The target is a DUF1488 domain-containing protein from Betaproteobacteria.

Target sequence: MTIAFPSVEAWDANRGVVAFPADDNGKRVHCAISWEALQDNFDGNDVAPLDCFRANRGAIEAKAESFIRHGRSEPDGSILIRSQDGP

Starting minibinder: MSKEERIKKLFSEYFEKEKELDNERLNFIKEIPGMDKEGIIEAIAEALKDKSDEELEELEEKIKQ

Modelled complex:
Amino acid sequence: MTIAFPSVEAWDANRGVVAFPADDNGKRVHCAISWEALQDNFDGNDVAPLDCFRANRGAIEAKAESFIRHGRSEPDGSILIRSQDGP
Amino acid sequence: MSKEERIKKLFSEYFEKEKELDNERLNFIKEIPGMDKEGIIEAIAEALKDKSDEELEELEEKIKQ
């Protein structure tokens, strides 16, 4: 199983998340981490969401990879990392 | 005109022309599920706010093709 993360990300104000892509064996998987999770789990208070994401990219992508490998997707197939999911 | 306003205007014009973007980041933003056109434009502006004037000019030329 090959999961890759292109080095791109974006702030999605409508959902309050940082969105980022994964490619699971060439299939696009849309991933996101909530602003709340960045604040609670990645020391994101008083830091812009994208800056917090970039500072913690390795850990956040590793968590998204784990969700993909264990089938922990949203009903639409996307990955959403929430505050309750921890660091 | 600020860089953010310049980017927003350019991408509004892009949607009117429906041209394909070459930049991987911008194409990703366009694909984010559930975002309306204005949300996509805002996300692009935020993602590109640190670009130099030269980088923005290059991107503008690609979009206008």

All structures here are computed, and each outcome comes from assessing a predicted interface rather than from a measurement.

Problem: Does F28Y/P33A reduce the starting binder's predicted binding to the target?

Solution: Yes, it reduces it. In the parent, meaning the best design so far, binder F28 on helix 2 nestles against target V8, E9, A19, F20 and P21, while loop residue P33 rests on target H30. The variant cannot be placed reliably on the target. Tyrosine's hydroxyl may suit that largely nonpolar patch poorly, or alanine may loosen the loop.

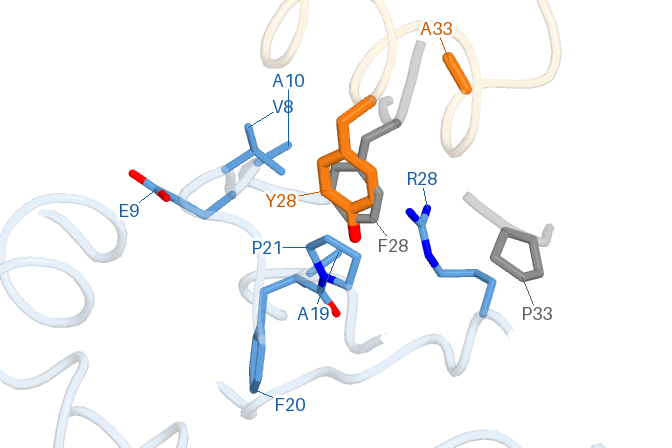
F28Y/P33A, with old side chains in gray, new ones in orange, and target residues including V8, A19, F20 and P21 in blue. The close-ups each come from a single predicted structure, whose polar contacts are dashed; the description keeps to bonds found in a majority of the models.

Problem: E31F/P33N would impair recognition of the target. True?

Solution: True, recognition is predicted to suffer. In the parent, binder E31 forms a salt bridge with target R28. Phenylalanine cannot keep that charge pair, and asparagine replaces the proline ring lying against target H30. Either loss could explain why no dependable binding arrangement emerges.

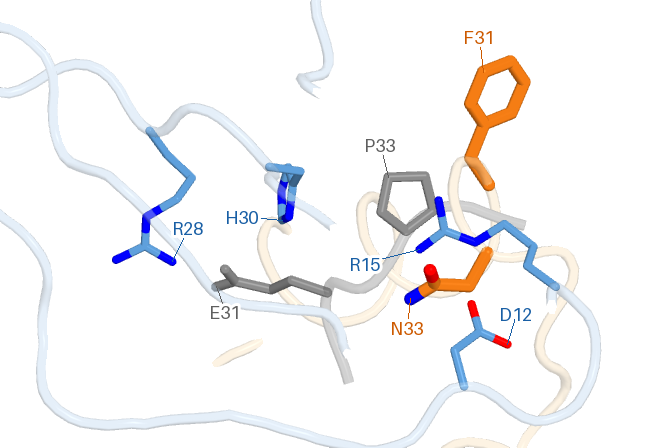
E31F/P33N laid onto the parent's pose, near target D12, R15, R28 and H30.

Problem: Could you tell me whether E46Q loses or gains affinity relative to the parent?

Solution: Neither, as predicted affinity stays about level. This helix 3 position trades contact with target L50 for target W11, and binder R25 picks up a salt bridge to target E9. The negative charge at binder position 46 seems dispensable, but the parent stays.

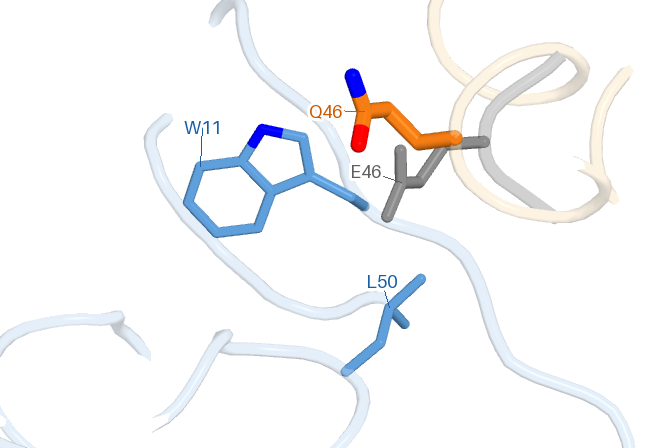
E46Q beside target W11 and L50.

Problem: Is F28S/E31D/A43E/E46D likely to be harmful to binding?

Solution: Yes, it is predicted to be harmful, and the variant's placement is uncertain. Serine removes the ring covering the patch around target F20, while the aspartates shorten the side chains reaching target R28 and L50. A43E adds bulk and charge where alanine grazes target A10 and W11. This step cannot separate those effects.

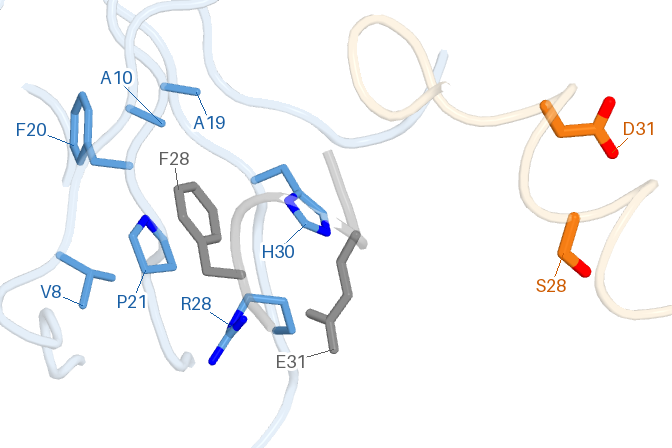
F28S and E31D laid onto the parent's pose, near target V8, A19, F20, P21 and R28.

Problem: Does F28S/P33D hurt or help binding?

Solution: It hurts predicted binding, leaving no convincing docked arrangement. Small polar side chains replace the binder rings that meet the target's nonpolar patch and H30, so lost packing is a plausible cause.

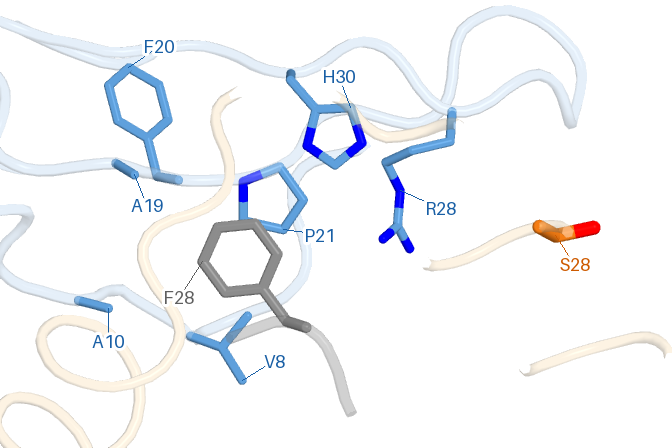
F28S laid onto the parent's pose, near target V8, A19, F20, P21 and H30.

Problem: Does I40K reduce binding to the target?

Solution: No, predicted binding increases, and this variant becomes the parent. Neither isoleucine nor lysine at this helix 3 position keeps in contact with the target, and binder E24 loses its packing against target V8. The contacts do not explain the gain.

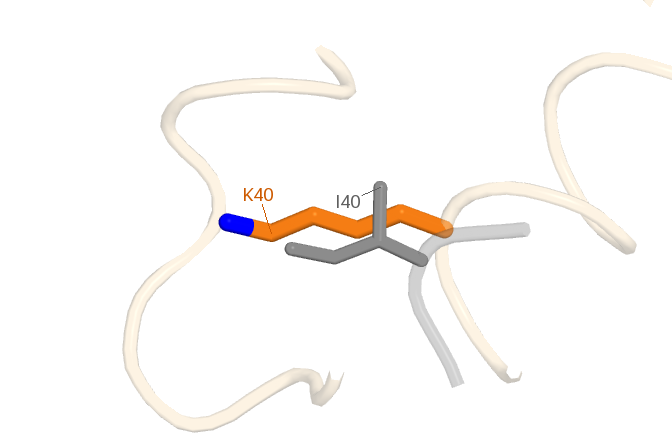
I40K, with no target residue close enough to draw.

Problem: E31R/M35Y would impair recognition of the target. True?

Solution: True, predicted recognition is badly impaired, and the binder has no clear placement. In this parent, binder E31 only brushes target H30, and loop residue M35 lies against target D12. Arginine may be repelled by target R28, the glutamate's earlier partner, and a rigid tyrosine may fit less easily than a flexible methionine.

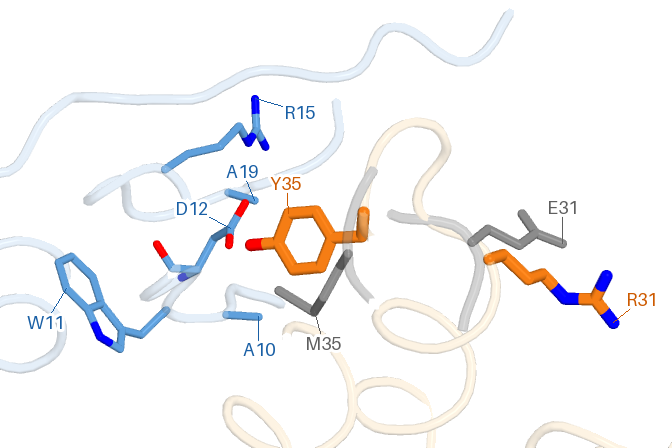
E31R/M35Y near target A10, W11, D12, R15 and A19.

Problem: Could you tell me whether R25Q/D36S loses or gains affinity relative to the parent?

Solution: It gains predicted affinity, and both mutations carry forward. On helix 2, Q25 keeps the arginine's contact with target V8 and adds a hydrogen bond to the backbone of target E9. Loop residue 36 gives up a faint contact with target N14. Elsewhere, binder E24 regains target V8 and binder E31 settles against target H30. The amide's hydrogen bond is an appealing explanation, though R25Q is not tested alone.

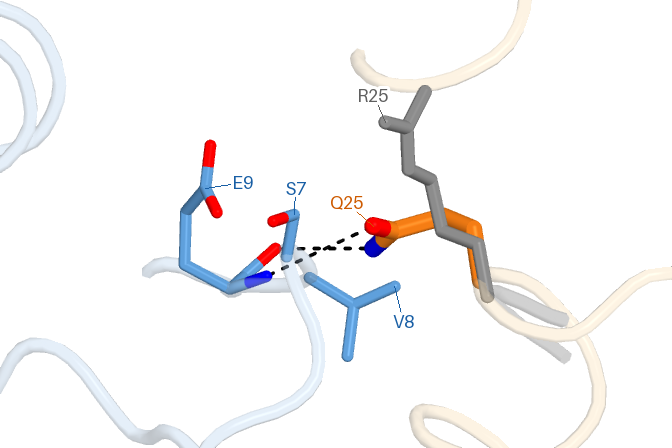
R25Q beside target S7, V8 and E9.

Problem: Is F28W/I29N/E31D/E46D likely to be harmful to binding?

Solution: Yes, the predicted harm is large, with no trustworthy model of the complex. Tryptophan may be too big for the site around target A19 and F20. Aspartate may fall short of target R28 and H30, both of which binder E31 reaches. The other mutations alter residues in light contact with target A10 and L50, and could contribute too.

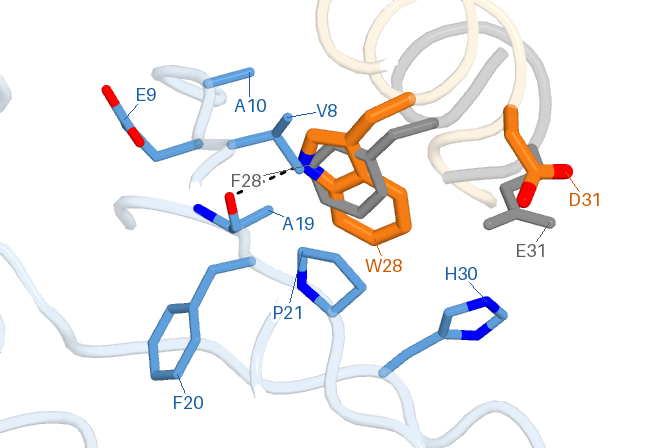
F28W and E31D near target V8, A19, F20, P21 and H30.

Problem: Does F28G/E31S hurt or help binding?

Solution: It hurts predicted binding severely, and the binder finds no reliable seat. Glycine leaves no side chain to cover the target's nonpolar patch and tends to destabilize helices. Serine also gives up the salt bridge to target R28, so helix 2 probably loses much of its grip.

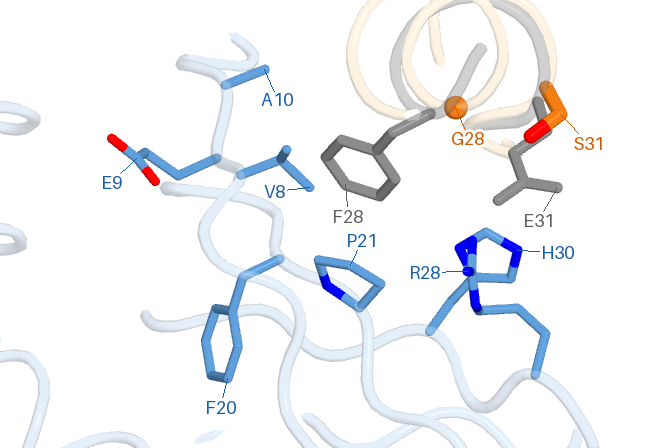
F28G/E31S laid onto the parent's pose, near target V8, F20, P21, R28 and H30.

Problem: Does L59F/K64R reduce binding to the target?

Solution: No, it increases predicted binding, and the pair joins the parent. Both positions lie on helix 4 and make no lasting target contact before or after. An effect on the binder's own fold is possible, but the contacts offer no explanation.

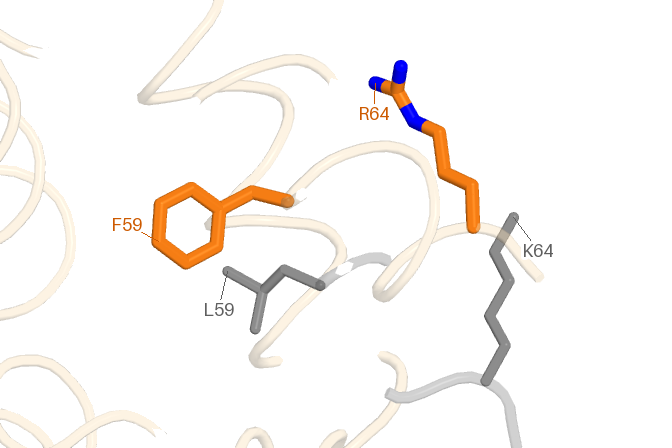
L59F/K64R, with no target residue near enough to show.

Problem: E46Q/K62Q would impair recognition of the target. True?

Solution: Not true; predicted recognition stays about the same, and the parent is retained. Binder E46 rests against target L50, whereas Q46 only skims target W11 and L50. Binder K49 gains a salt bridge with target D51, perhaps offsetting the lighter packing. Position 62 on helix 4 has no persistent target contact in either form.

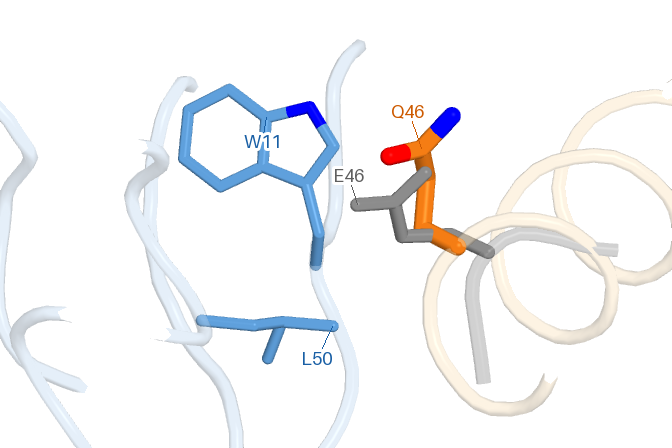
E46Q next to target W11 and L50.

Problem: Could you tell me whether Y14F/L21V/L26I/K30V loses or gains affinity relative to the parent?

Solution: It gains predicted affinity and becomes the parent. Binder position 14 is on helix 1, position 21 is in a loop, and positions 26 and 30 are on helix 2. None engages the target consistently before or after, so direct contacts cannot account for this step.

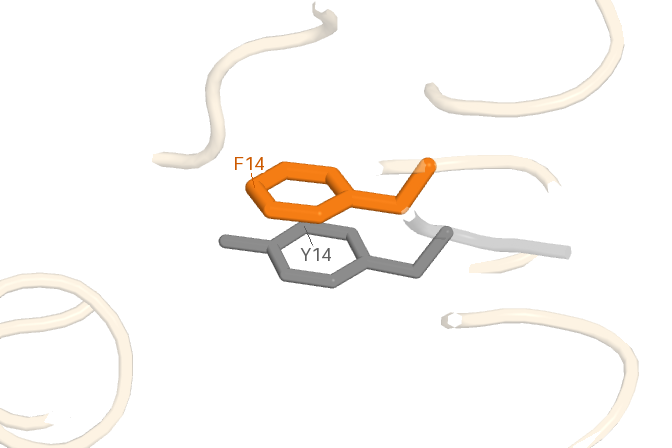
Y14F, with no target residue within drawing range.

Problem: Is A43G likely to be harmful to binding?

Solution: Yes, it is predicted to be very harmful. Binder A43 lightly touches target A10 and W11, and glycine loses that contact, although binder I32 gains packing against target A19. The missing methyl group may matter as a small space filler, or glycine may make helix 3 too flexible.

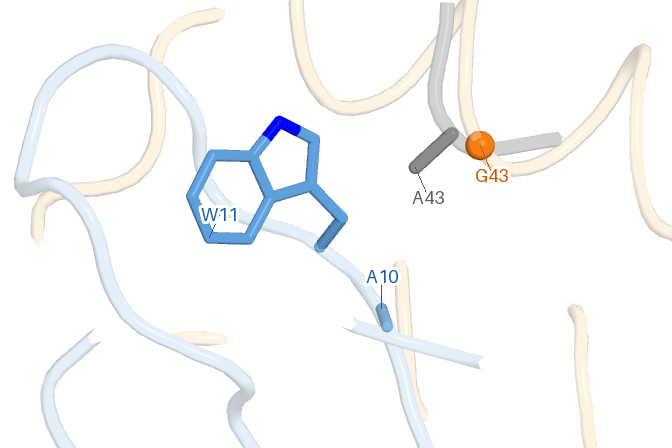
A43G beside target A10 and W11.

Problem: Does Q25I/I29Q hurt or help binding?

Solution: It hurts predicted binding greatly. Binder I25 still meets target V8, but its side chain cannot hydrogen bond to the backbone of target E9. Binder Q29 only grazes target E9 and A10, where isoleucine sits snugly on A10. Binder E24 also loses target V8, while target R54 gains a salt bridge with binder E46 and an unfavorable positive neighbor in binder K49. The polar and nonpolar side chains appear better matched in the parent's order.

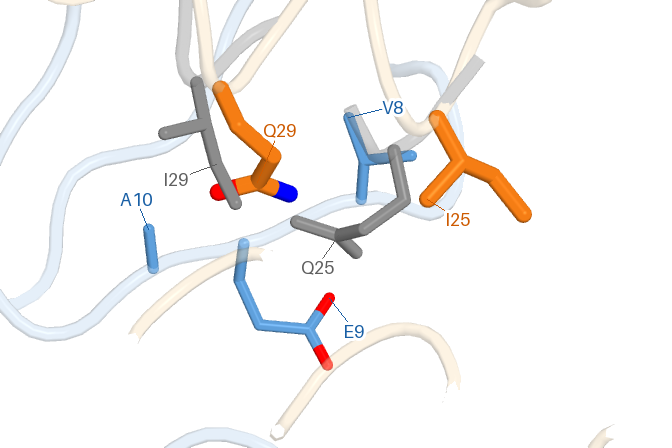
Q25I/I29Q beside target V8, E9 and A10.

Problem: Does I32R reduce binding to the target?

Solution: Yes, predicted binding falls sharply. In the parent, loop residue I32 lightly contacts target A10, D12, R15, A19 and H30. Arginine presses against target D12 and A19 and forms a salt bridge with D12, while binder F28 adds contact with target A10. However, the new positive charge sits close to target R15. That repulsion, or the cost of partly burying a charge, may outweigh the added contacts.

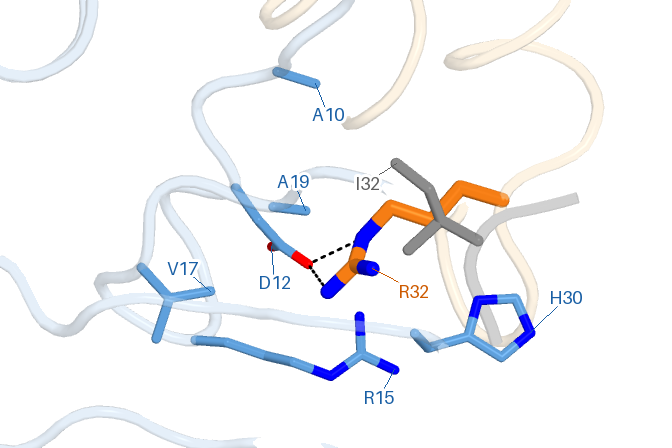
I32R among target A10, D12, R15, V17, A19 and H30.

The best design overall is the starting binder with Y14F/L21V/R25Q/L26I/K30V/D36S/I40K/L59F/K64R. It is predicted to bind far better than the start, and its interface is modelled with confidence.

Final sequence: MSKEERIKKLFSEFFEKEKEVDNEQINFIVEIPGMSKEGKIEAIAEALKDKSDEELEEFEEKIRQ

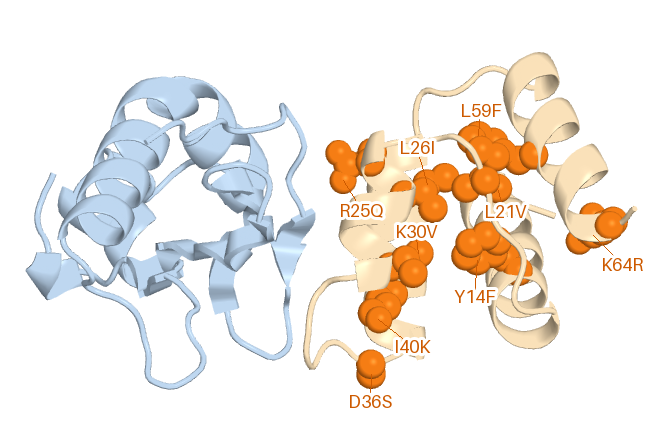
The whole final complex, with the target in pale blue, the binder in pale orange, and side chains that differ from the start as orange spheres.

So what does this target want? The predictions favor an interface centered on helix 2, with phenylalanine at binder position 28 covering target V8, E9, A19, F20 and P21. Around it, they favor E24 against target V8, a glutamine at 25 to hydrogen bond with the backbone of target E9, a nonpolar isoleucine at 29 on target A10, and a glutamate at 31 to reach target R28 and H30. In the following loop, binder P33 and M35 supply packing against target H30 and D12. These preferences are inferred from contacts and combined mutations, so individual contributions remain uncertain.

Single mutations give clearer guidance: the predictions favor isoleucine over arginine at binder position 32, alanine over glycine at 43, and lysine over isoleucine at 40. Position 46, near target L50, accepts glutamate or glutamine. They argue against trading the binder's F28 ring for something smaller, larger or more polar, disturbing E31, or placing positive charge beside target R15. With that interface preserved, positions away from the target are worth exploring, since several predicted gains arise there.